# Editing a nanobody against an acyl-ACP--UDP-N-acetylglucosamine O-acyltransferase

The target is acyl-ACP--UDP-N-acetylglucosamine O-acyltransferase from Eubacteriales, possibly just one domain of it. The site lies mostly on strands, with a contribution from loops.

Target sequence: MKEYELLCEYYDTCSLKPTTSLKEIETDDLDEYMRQFIPQNATCTCTTTPEGDIVYDIMHAGIRKRYQFTEL

Starting nanobody: QVQLQESGGGLVQAGGSLRLSCAAAGRTDSIYGVGWFRQAPGKEREFVGTMRWSDDRTYYADSVKGRFIISRDNAKNTVYLQMNSLKPEDTAVYYCAASVTRAMREESYSYWGQGTQVTVSS

Predicted complex (target, then binder):
């Protein structure tokens, strides 16, 4: 099990700035953890930042959500 | 060896705006972000918001979301806290703090300024 700080950014079509939340999670499989947040017919990309953070970008019905994991 | 200095505090009427500055000096290449905290008399210090240096990601406490905005100048030595729609409940000493890790949580802040007073009158 690894510990991550998870920064979630939610982009509403009515707002120029995202709503954010921050929490700590433990998992040994980020893809499995993220399955609960990916609706049917969503696009999801997973990338790694130069600093080693793992980012899931999800687009569904015009709504963008960004999940960024920083290992603790 | 990072020194932080807040400025810009003062007295403002409710509904008004104020911008605080946090100037960083010393080994600024060793910090990963700057957060803002506040402490009202007789209360515990509380988190206000933070910005991570590498990607400018921000996170705010619920009590200030939509009213406070953190930004920085391009030289990366000064961070600002723009406070809008101020309420008497925002009255506090405001501190900036520098993180030595990439984490944005409260435990990651190791260098602190001396504080600047913000007073919001009704």
């Amino acid at each position: 099990m690894k510990e991550y700080e998870l920064l979630c950014e939610y982009y509403d079509t009515c707002s120029l700035k995202p709503t954010t939340s921050l929490k700590e999670i433990e998992t040994d499989d980020l893809d499995e953890y993220m399955r609960q947040f990916i609706p049917q017919n969503a696009t999801c990309t997973c990338t790694t930042t130069p600093e080693g953070d793992i980012v899931y970008d999800i687009m569904h019905a015009g709504i963008r959500k960004r999940y960024q994991f920083t290992e603790l | 060896q990072v020194q932080l200095q807040e400025s810009g505090g003062g007295l403002v009427q409710a509904g008004g705006s104020l911008r605080l500055s946090c100037a960083a000096a010393g080994r600024t290449d060793s910090i990963y972000g700057v957060g803002w905290f506040r402490q009202a008399p007789g209360k515990e210090r509380e988190f206000v918001g933070t910005m991570r240096w590498s990607d400018d990601r921000t996170y705010y406490a619920d009590s200030v979301k939509g009213r406070f905005i953190i930004s920085r100048d391009n030289a990366k030595n000064t961070v600002y806290l723009q406070m809008n729609s101020l309420k008497p409940e925002d009255t506090a000493v405001y501190y900036c703090a520098a993180s030595v890790t990439r984490a944005m949580r409260e435990e990651s802040y190791s260098y602190w300024g001396q504080g600047t007073q913000v007073t919001v009158s009704s």

Residues are numbered sequentially along each chain, not by an antibody scheme. The nanobody initially meets the site through CDR2, CDR3 and a framework lysine. Every structure and binding outcome here is computed rather than measured.

## p.Tyr59Leu

Tyr59, in the nanobody's CDR2, rests against the target's Thr20, Ser21 and Leu22. What happens with leucine there?

The variant is predicted to bind better and becomes the current lead. Leu59 keeps those contacts and adds target Leu7, while framework residues Tyr60 and Lys65 gain hydrogen bonds to the target's Thr20 backbone and Thr19, respectively. A branched hydrophobic side chain probably fits the two target leucines more snugly.

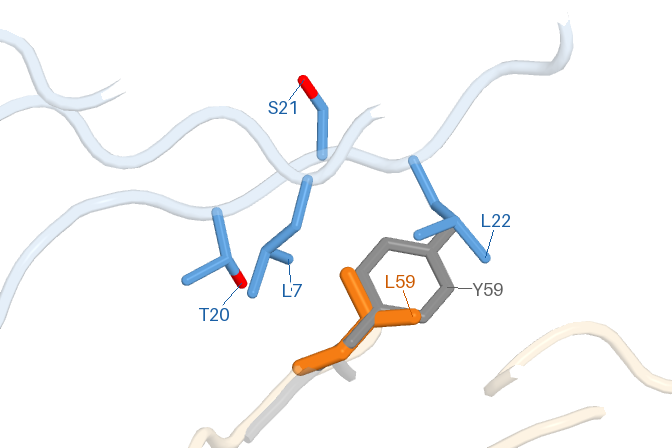
p.Tyr59Leu, with the old side chain in gray, the new one in orange and target Leu7, Thr20, Ser21 and Leu22 in blue. Dashes in these pictures mark polar contacts in a single prediction; the description keeps to bonds found in a majority of the models.

## p.Arg57Phe

Arg57 in CDR2 forms a salt bridge with target Glu9 and lies against Leu7 and the like-charged Arg66. How does phenylalanine compare?

Predicted binding is far weaker, and no reliable pose emerges. Losing the salt bridge apparently outweighs any relief from repulsion.

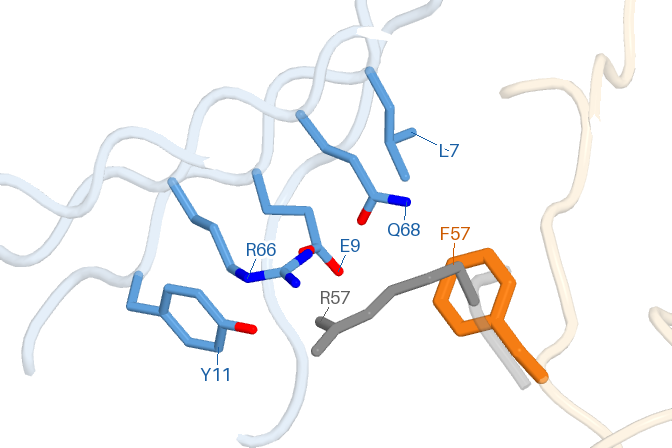
p.Arg57Phe near target Leu7, Glu9 and Arg66.

## p.Arg57His

What if histidine, a polar ring, replaces the same arginine beside target Glu9?

This variant also ranks far below the current lead and cannot be placed with confidence. Shorter and mostly uncharged, histidine is probably a poor partner for the glutamate.

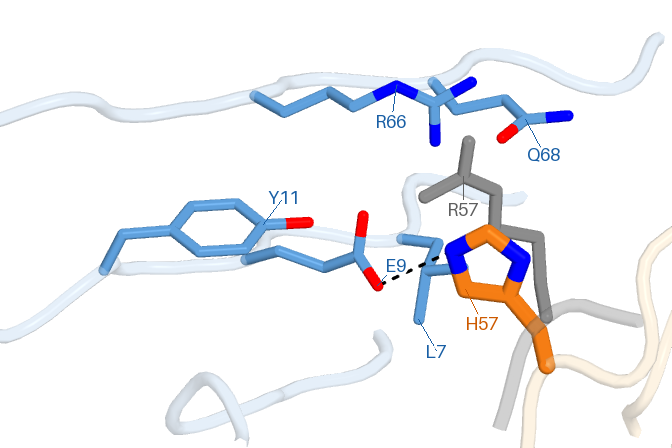
p.Arg57His beside target Leu7, Glu9 and Arg66.

## p.Arg52Trp/p.Leu59Tyr

Arg52 in CDR2 pairs with target Asp53 and hydrogen-bonds to Thr70, while Leu59 touches Leu7 and Thr20 through Leu22. How do two aromatic replacements fare?

The pair is predicted to impair binding. Trp52 settles against target Leu7 and Leu22 without the arginine's polar bonds, Tyr59 misses Leu7, and nanobody Asp55 loses its hydrogen bond to target Gln68. Either edit could contribute.

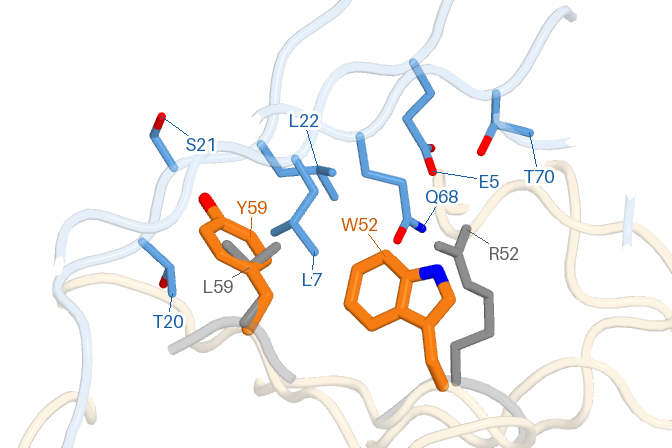
p.Arg52Trp/p.Leu59Tyr with target residues including Leu7, Thr20, Leu22 and Thr70.

## p.Ser54Arg

Ser54 in CDR2 sits against target Glu51. What does an arginine do next to this acid?

The variant comes out far behind in the prediction, with no trustworthy pose. The charges are complementary, so the trouble may be arginine's bulk.

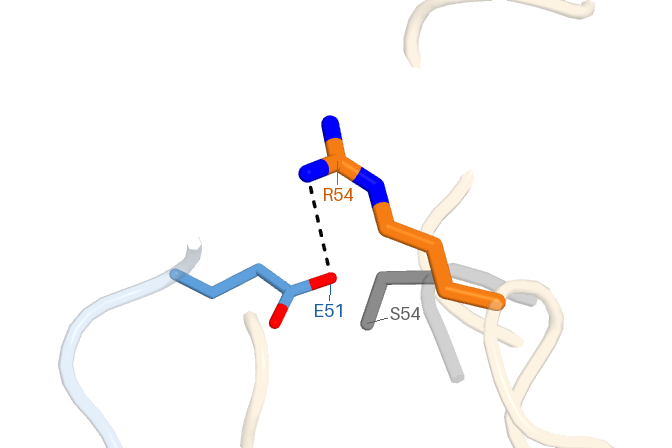
p.Ser54Arg next to target Glu51.

## p.Leu59Tyr/p.Glu107Ser

Leu59 contacts target Leu7 and Thr20 through Leu22, and Glu107 in CDR3 lies near the like-charged target Glu24. What follows from changing both?

Predicted binding is about the same, and the current lead stays. Tyr59 gives up Leu7 and the framework bonds gained with leucine, while Ser107 makes no lasting contact. Removing the repulsion may offset the return to tyrosine.

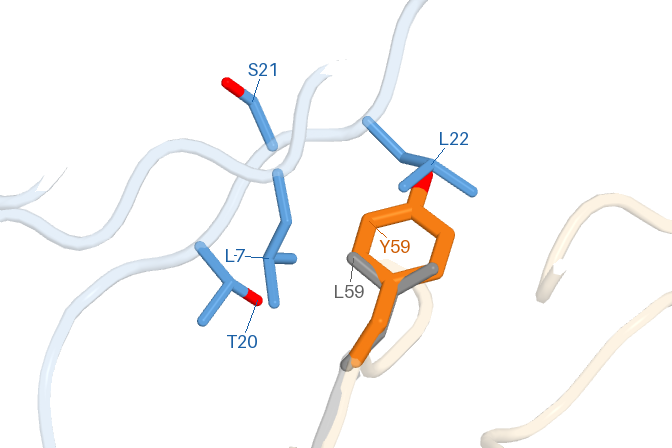
The p.Leu59Tyr edit with target Leu7, Thr20, Ser21 and Leu22.

## p.Arg57Asp/p.Arg105Trp

Arg57 pairs with target Glu9. Arg105 in CDR3 pairs with target Glu24, touches Leu72 and hydrogen-bonds to Glu5 through its backbone. How does replacing both arginines turn out?

The variant is predicted to bind far worse and has no dependable pose. Neither replacement can form a salt bridge with a glutamate, and Asp57 may repel Glu9, though the two effects cannot be separated.

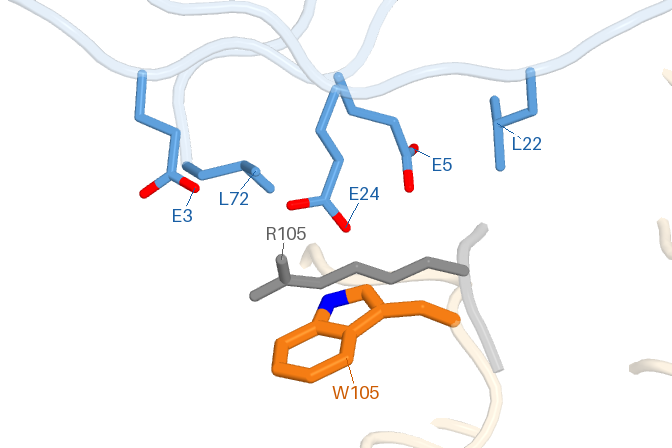
The p.Arg105Trp edit, overlaid on the earlier design's pose, near target Glu5, Glu24 and Leu72.

## p.Val100Leu/p.Glu107Ser

In CDR3, Val100 has no stable contact with the target, and Glu107 sits near target Glu24. What do leucine and serine bring?

Together they are predicted to improve binding, and both enter the current lead. Neither new residue touches the target consistently. Relief of charge repulsion is plausible, but Leu100 might also help shape the loop.

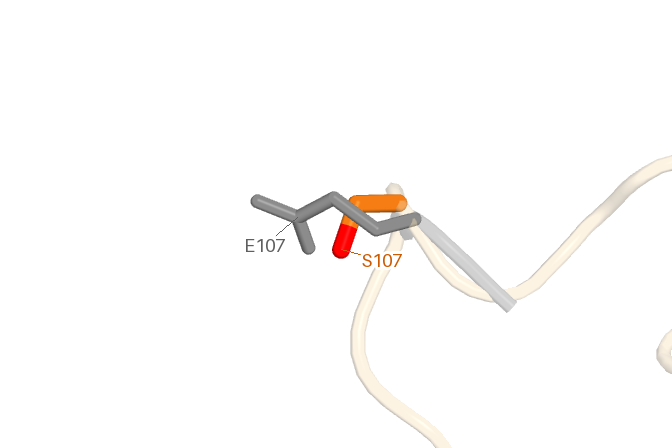
The p.Glu107Ser edit, with no target residue near enough to be drawn.

## p.Leu59Tyr/p.Met104Lys

Leu59 lies against target Leu7 and Leu22. Met104 in CDR3 also touches Leu22, and its backbone hydrogen-bonds to Glu5. What is the effect of tyrosine and lysine?

The variant ranks far lower, and its placement is uncertain. Tyrosine is compatible with a pose in earlier designs, so suspicion falls on putting a charged lysine beside Leu22, although that edit is not tested alone.

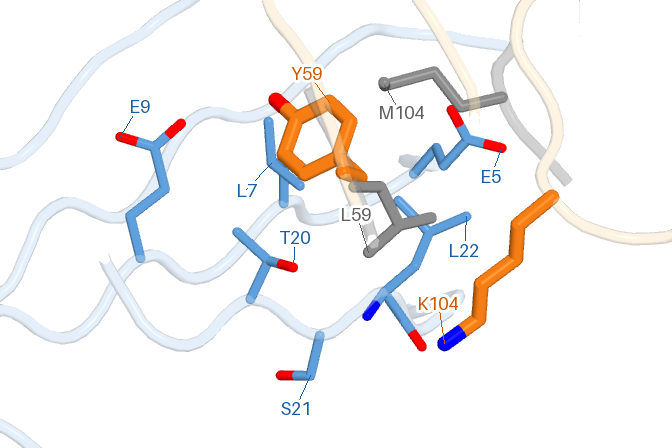
p.Leu59Tyr/p.Met104Lys, overlaid on the earlier design's pose, with target residues including Glu5, Leu7 and Leu22.

## p.Arg52Gln

Arg52 bonds to target Asp53 and Thr70. How does glutamine, polar but neutral, perform?

Predicted binding is much weaker, with no convincing pose. Glutamine can donate hydrogen bonds, which suggests that the position needs arginine's charge or reach.

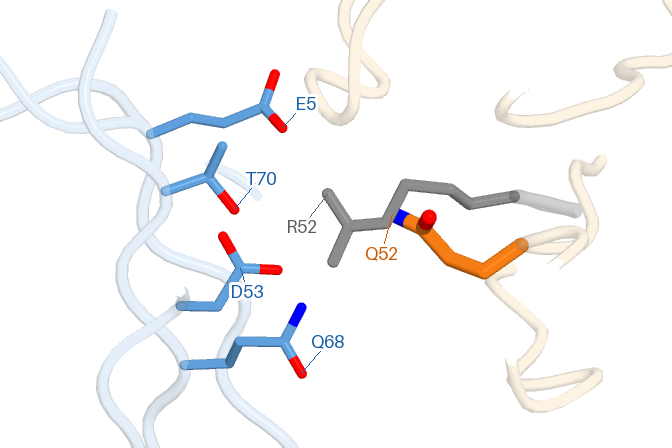
p.Arg52Gln near target Asp53, Gln68 and Thr70.

## p.Arg105Leu

Arg105 both pairs with target Glu24 and lies along Leu72. What if it becomes leucine?

The edit is predicted to impair binding severely, leaving the pose unresolved. Leucine could offer hydrophobic contact, but that seems unable to replace the salt bridge.

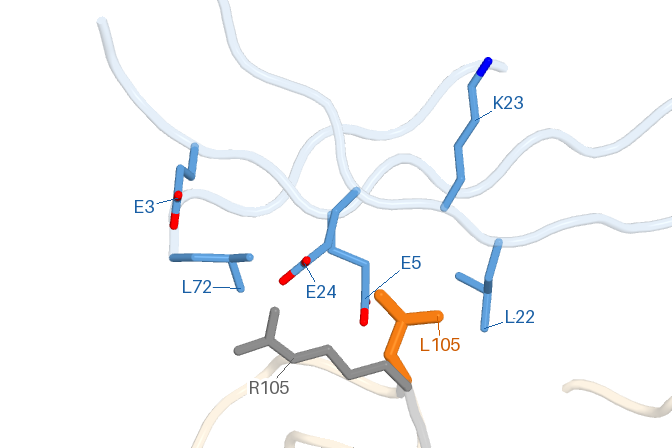
p.Arg105Leu near target Glu5, Glu24 and Leu72.

## p.Ser54Arg/p.Asp55Phe

Ser54 touches target Glu51. Its neighbor Asp55 hydrogen-bonds to target Gln68 but sits near the acidic Glu51 and Asp53. Where do arginine and phenylalanine leave the design?

It falls far behind in the prediction. Arg54 finds no steady partner, and Phe55 rests on target Pro50 and Glu51. Nanobody Arg52 gains a salt bridge to Glu51 but loses Thr70, and Arg57 leaves Leu7 and Arg66, suggesting that CDR2 shifts.

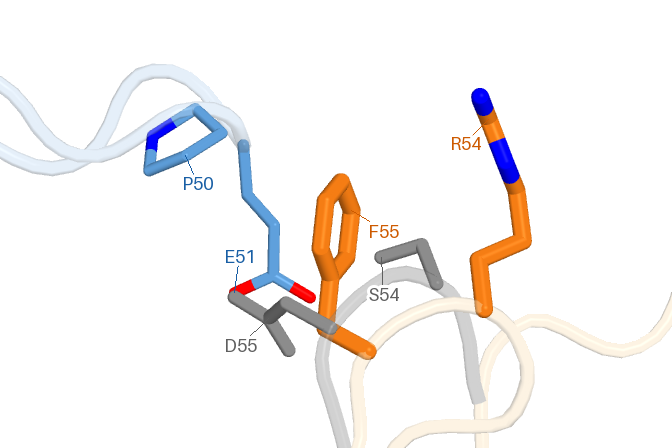
p.Ser54Arg/p.Asp55Phe by target Pro50 and Glu51, with the old binder overlaid on the new pose.

## p.Ser54Pro/p.Thr58Glu

Ser54 meets target Glu51, while Thr58 in CDR2 only grazes Leu7, Glu9 and Thr20. How do proline and glutamate compare?

The variant is predicted to bind worse. Pro54 still touches Glu51 and Glu58 gains a salt bridge to target Lys17, but the nanobody's Asp55 and Tyr60 lose their hydrogen bonds to Gln68 and Thr20. Either edit might pull the loop out of position.

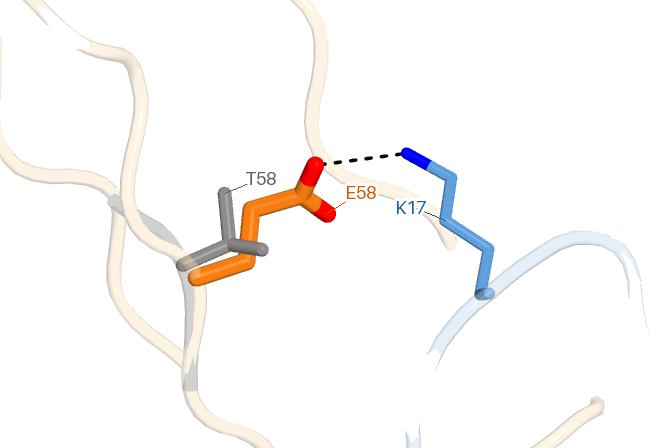
The p.Thr58Glu edit with target Lys17.

## p.Ser54Asp

What happens when Ser54, against target Glu51, becomes aspartate?

The variant comes out ahead in the prediction and becomes the current lead. Asp54 keeps touching Glu51 despite their like charges. The contacts do not explain the gain, though aspartate often stabilizes turns and might do so here.

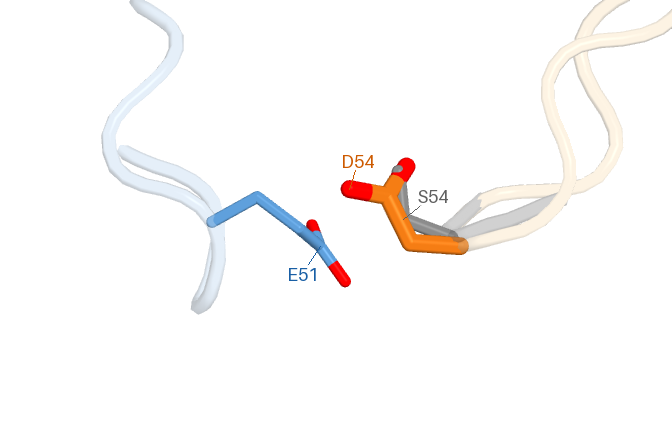
p.Ser54Asp beside target Glu51.

## p.Arg105Ser

Arg105 reaches target Glu24 and Leu72 with its side chain and Glu5 with its backbone. How does a small serine fare?

Predicted binding is far weaker, and no pose is well supported. Serine could still make the backbone bond, so, as with leucine, the missing arginine side chain is the likely cause.

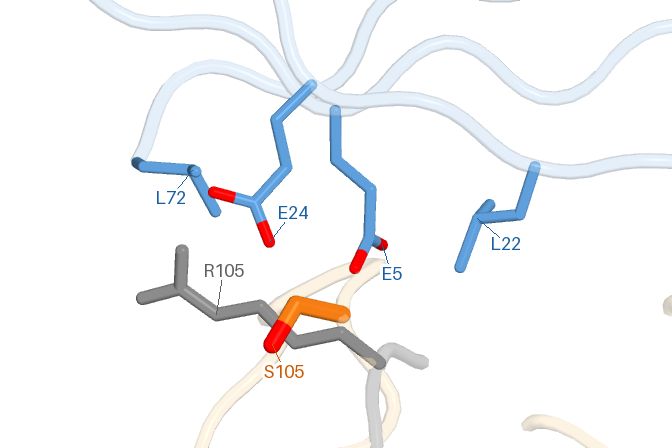
p.Arg105Ser, overlaid on the earlier design's pose, near target Glu5, Glu24 and Leu72.

## p.Asp54Arg

Asp54 lies against the like-charged target Glu51. What does reversing its charge do?

The variant ranks far lower. Arg54 does form a salt bridge with Glu51, but nanobody Asp55 loses its bond to Gln68 and Leu59 loses Leu7. Accommodating the long side chain probably costs more than the new pairing returns.

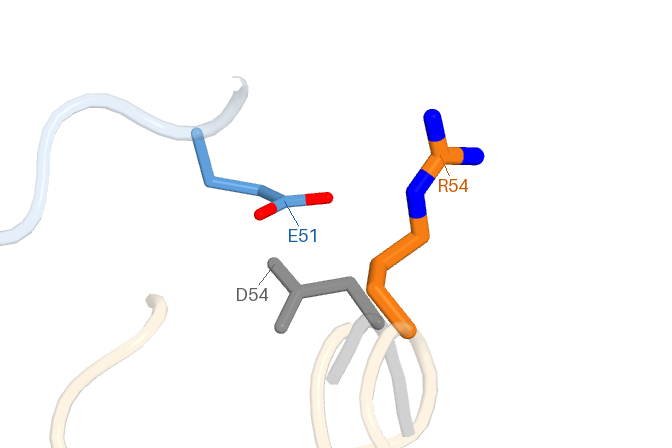
p.Asp54Arg beside target Glu51.

## p.Asp55Ser/p.Leu59Thr

Asp55 hydrogen-bonds to target Gln68 near Glu51 and Asp53, and Leu59 covers Leu7 and Thr20 through Leu22. What comes of two small hydroxyl-bearing replacements?

The pair is predicted to bind much worse, with no credible pose. Serine may miss Gln68, and threonine may be too short and polar for the target leucines, but neither edit can be singled out.

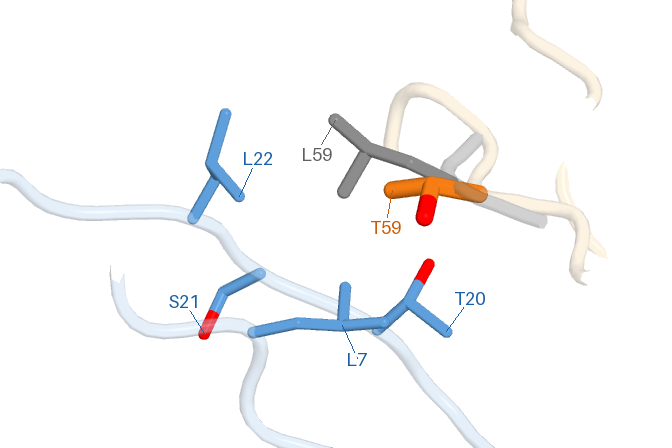
The p.Leu59Thr edit, overlaid on the earlier design's pose, with target Leu7, Thr20, Ser21 and Leu22.

## The final design

The best design carries p.Ser54Asp/p.Tyr59Leu/p.Val100Leu/p.Glu107Ser. It is predicted to bind far better than the starting nanobody, with a confidently modelled interface.

Final sequence: QVQLQESGGGLVQAGGSLRLSCAAAGRTDSIYGVGWFRQAPGKEREFVGTMRWDDDRTLYADSVKGRFIISRDNAKNTVYLQMNSLKPEDTAVYYCAASLTRAMRESSYSYWGQGTQVTVSS

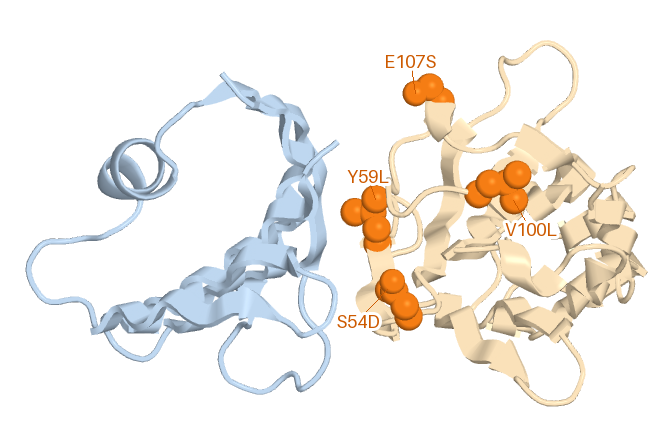
The whole final complex, with the target in pale blue, the binder in pale orange and side chains that differ from the start as orange spheres.

## What this target wants from a binder

The predictions favor arginines at nanobody positions 52, 57 and 105, paired with target Asp53, Glu9 and Glu24, respectively. Every variant that replaces one ranks lower. Nanobody Arg102 also pairs with Asp53, but its importance is untested.

Between the charges, the target's Leu7 and Leu22 appear to want hydrophobic partners. Leucine is preferred to tyrosine at binder position 59, with Met104 also resting on Leu22. Hydrogen bonds from binder Asp55 to Gln68, Tyr60 to Thr20 and Lys65 to Thr19, and from the CDR3 backbone to Glu5, complete the modelled interface.

At position 54 the predictions favor a short side chain, aspartate above serine, and argue against arginine despite the nearby target Glu51. They also favor Ser107 together with Leu100, which removes an acid near target Glu24. Above all, they advise against adding bulk or a new salt bridge at the expense of the contacts CDR2 already makes.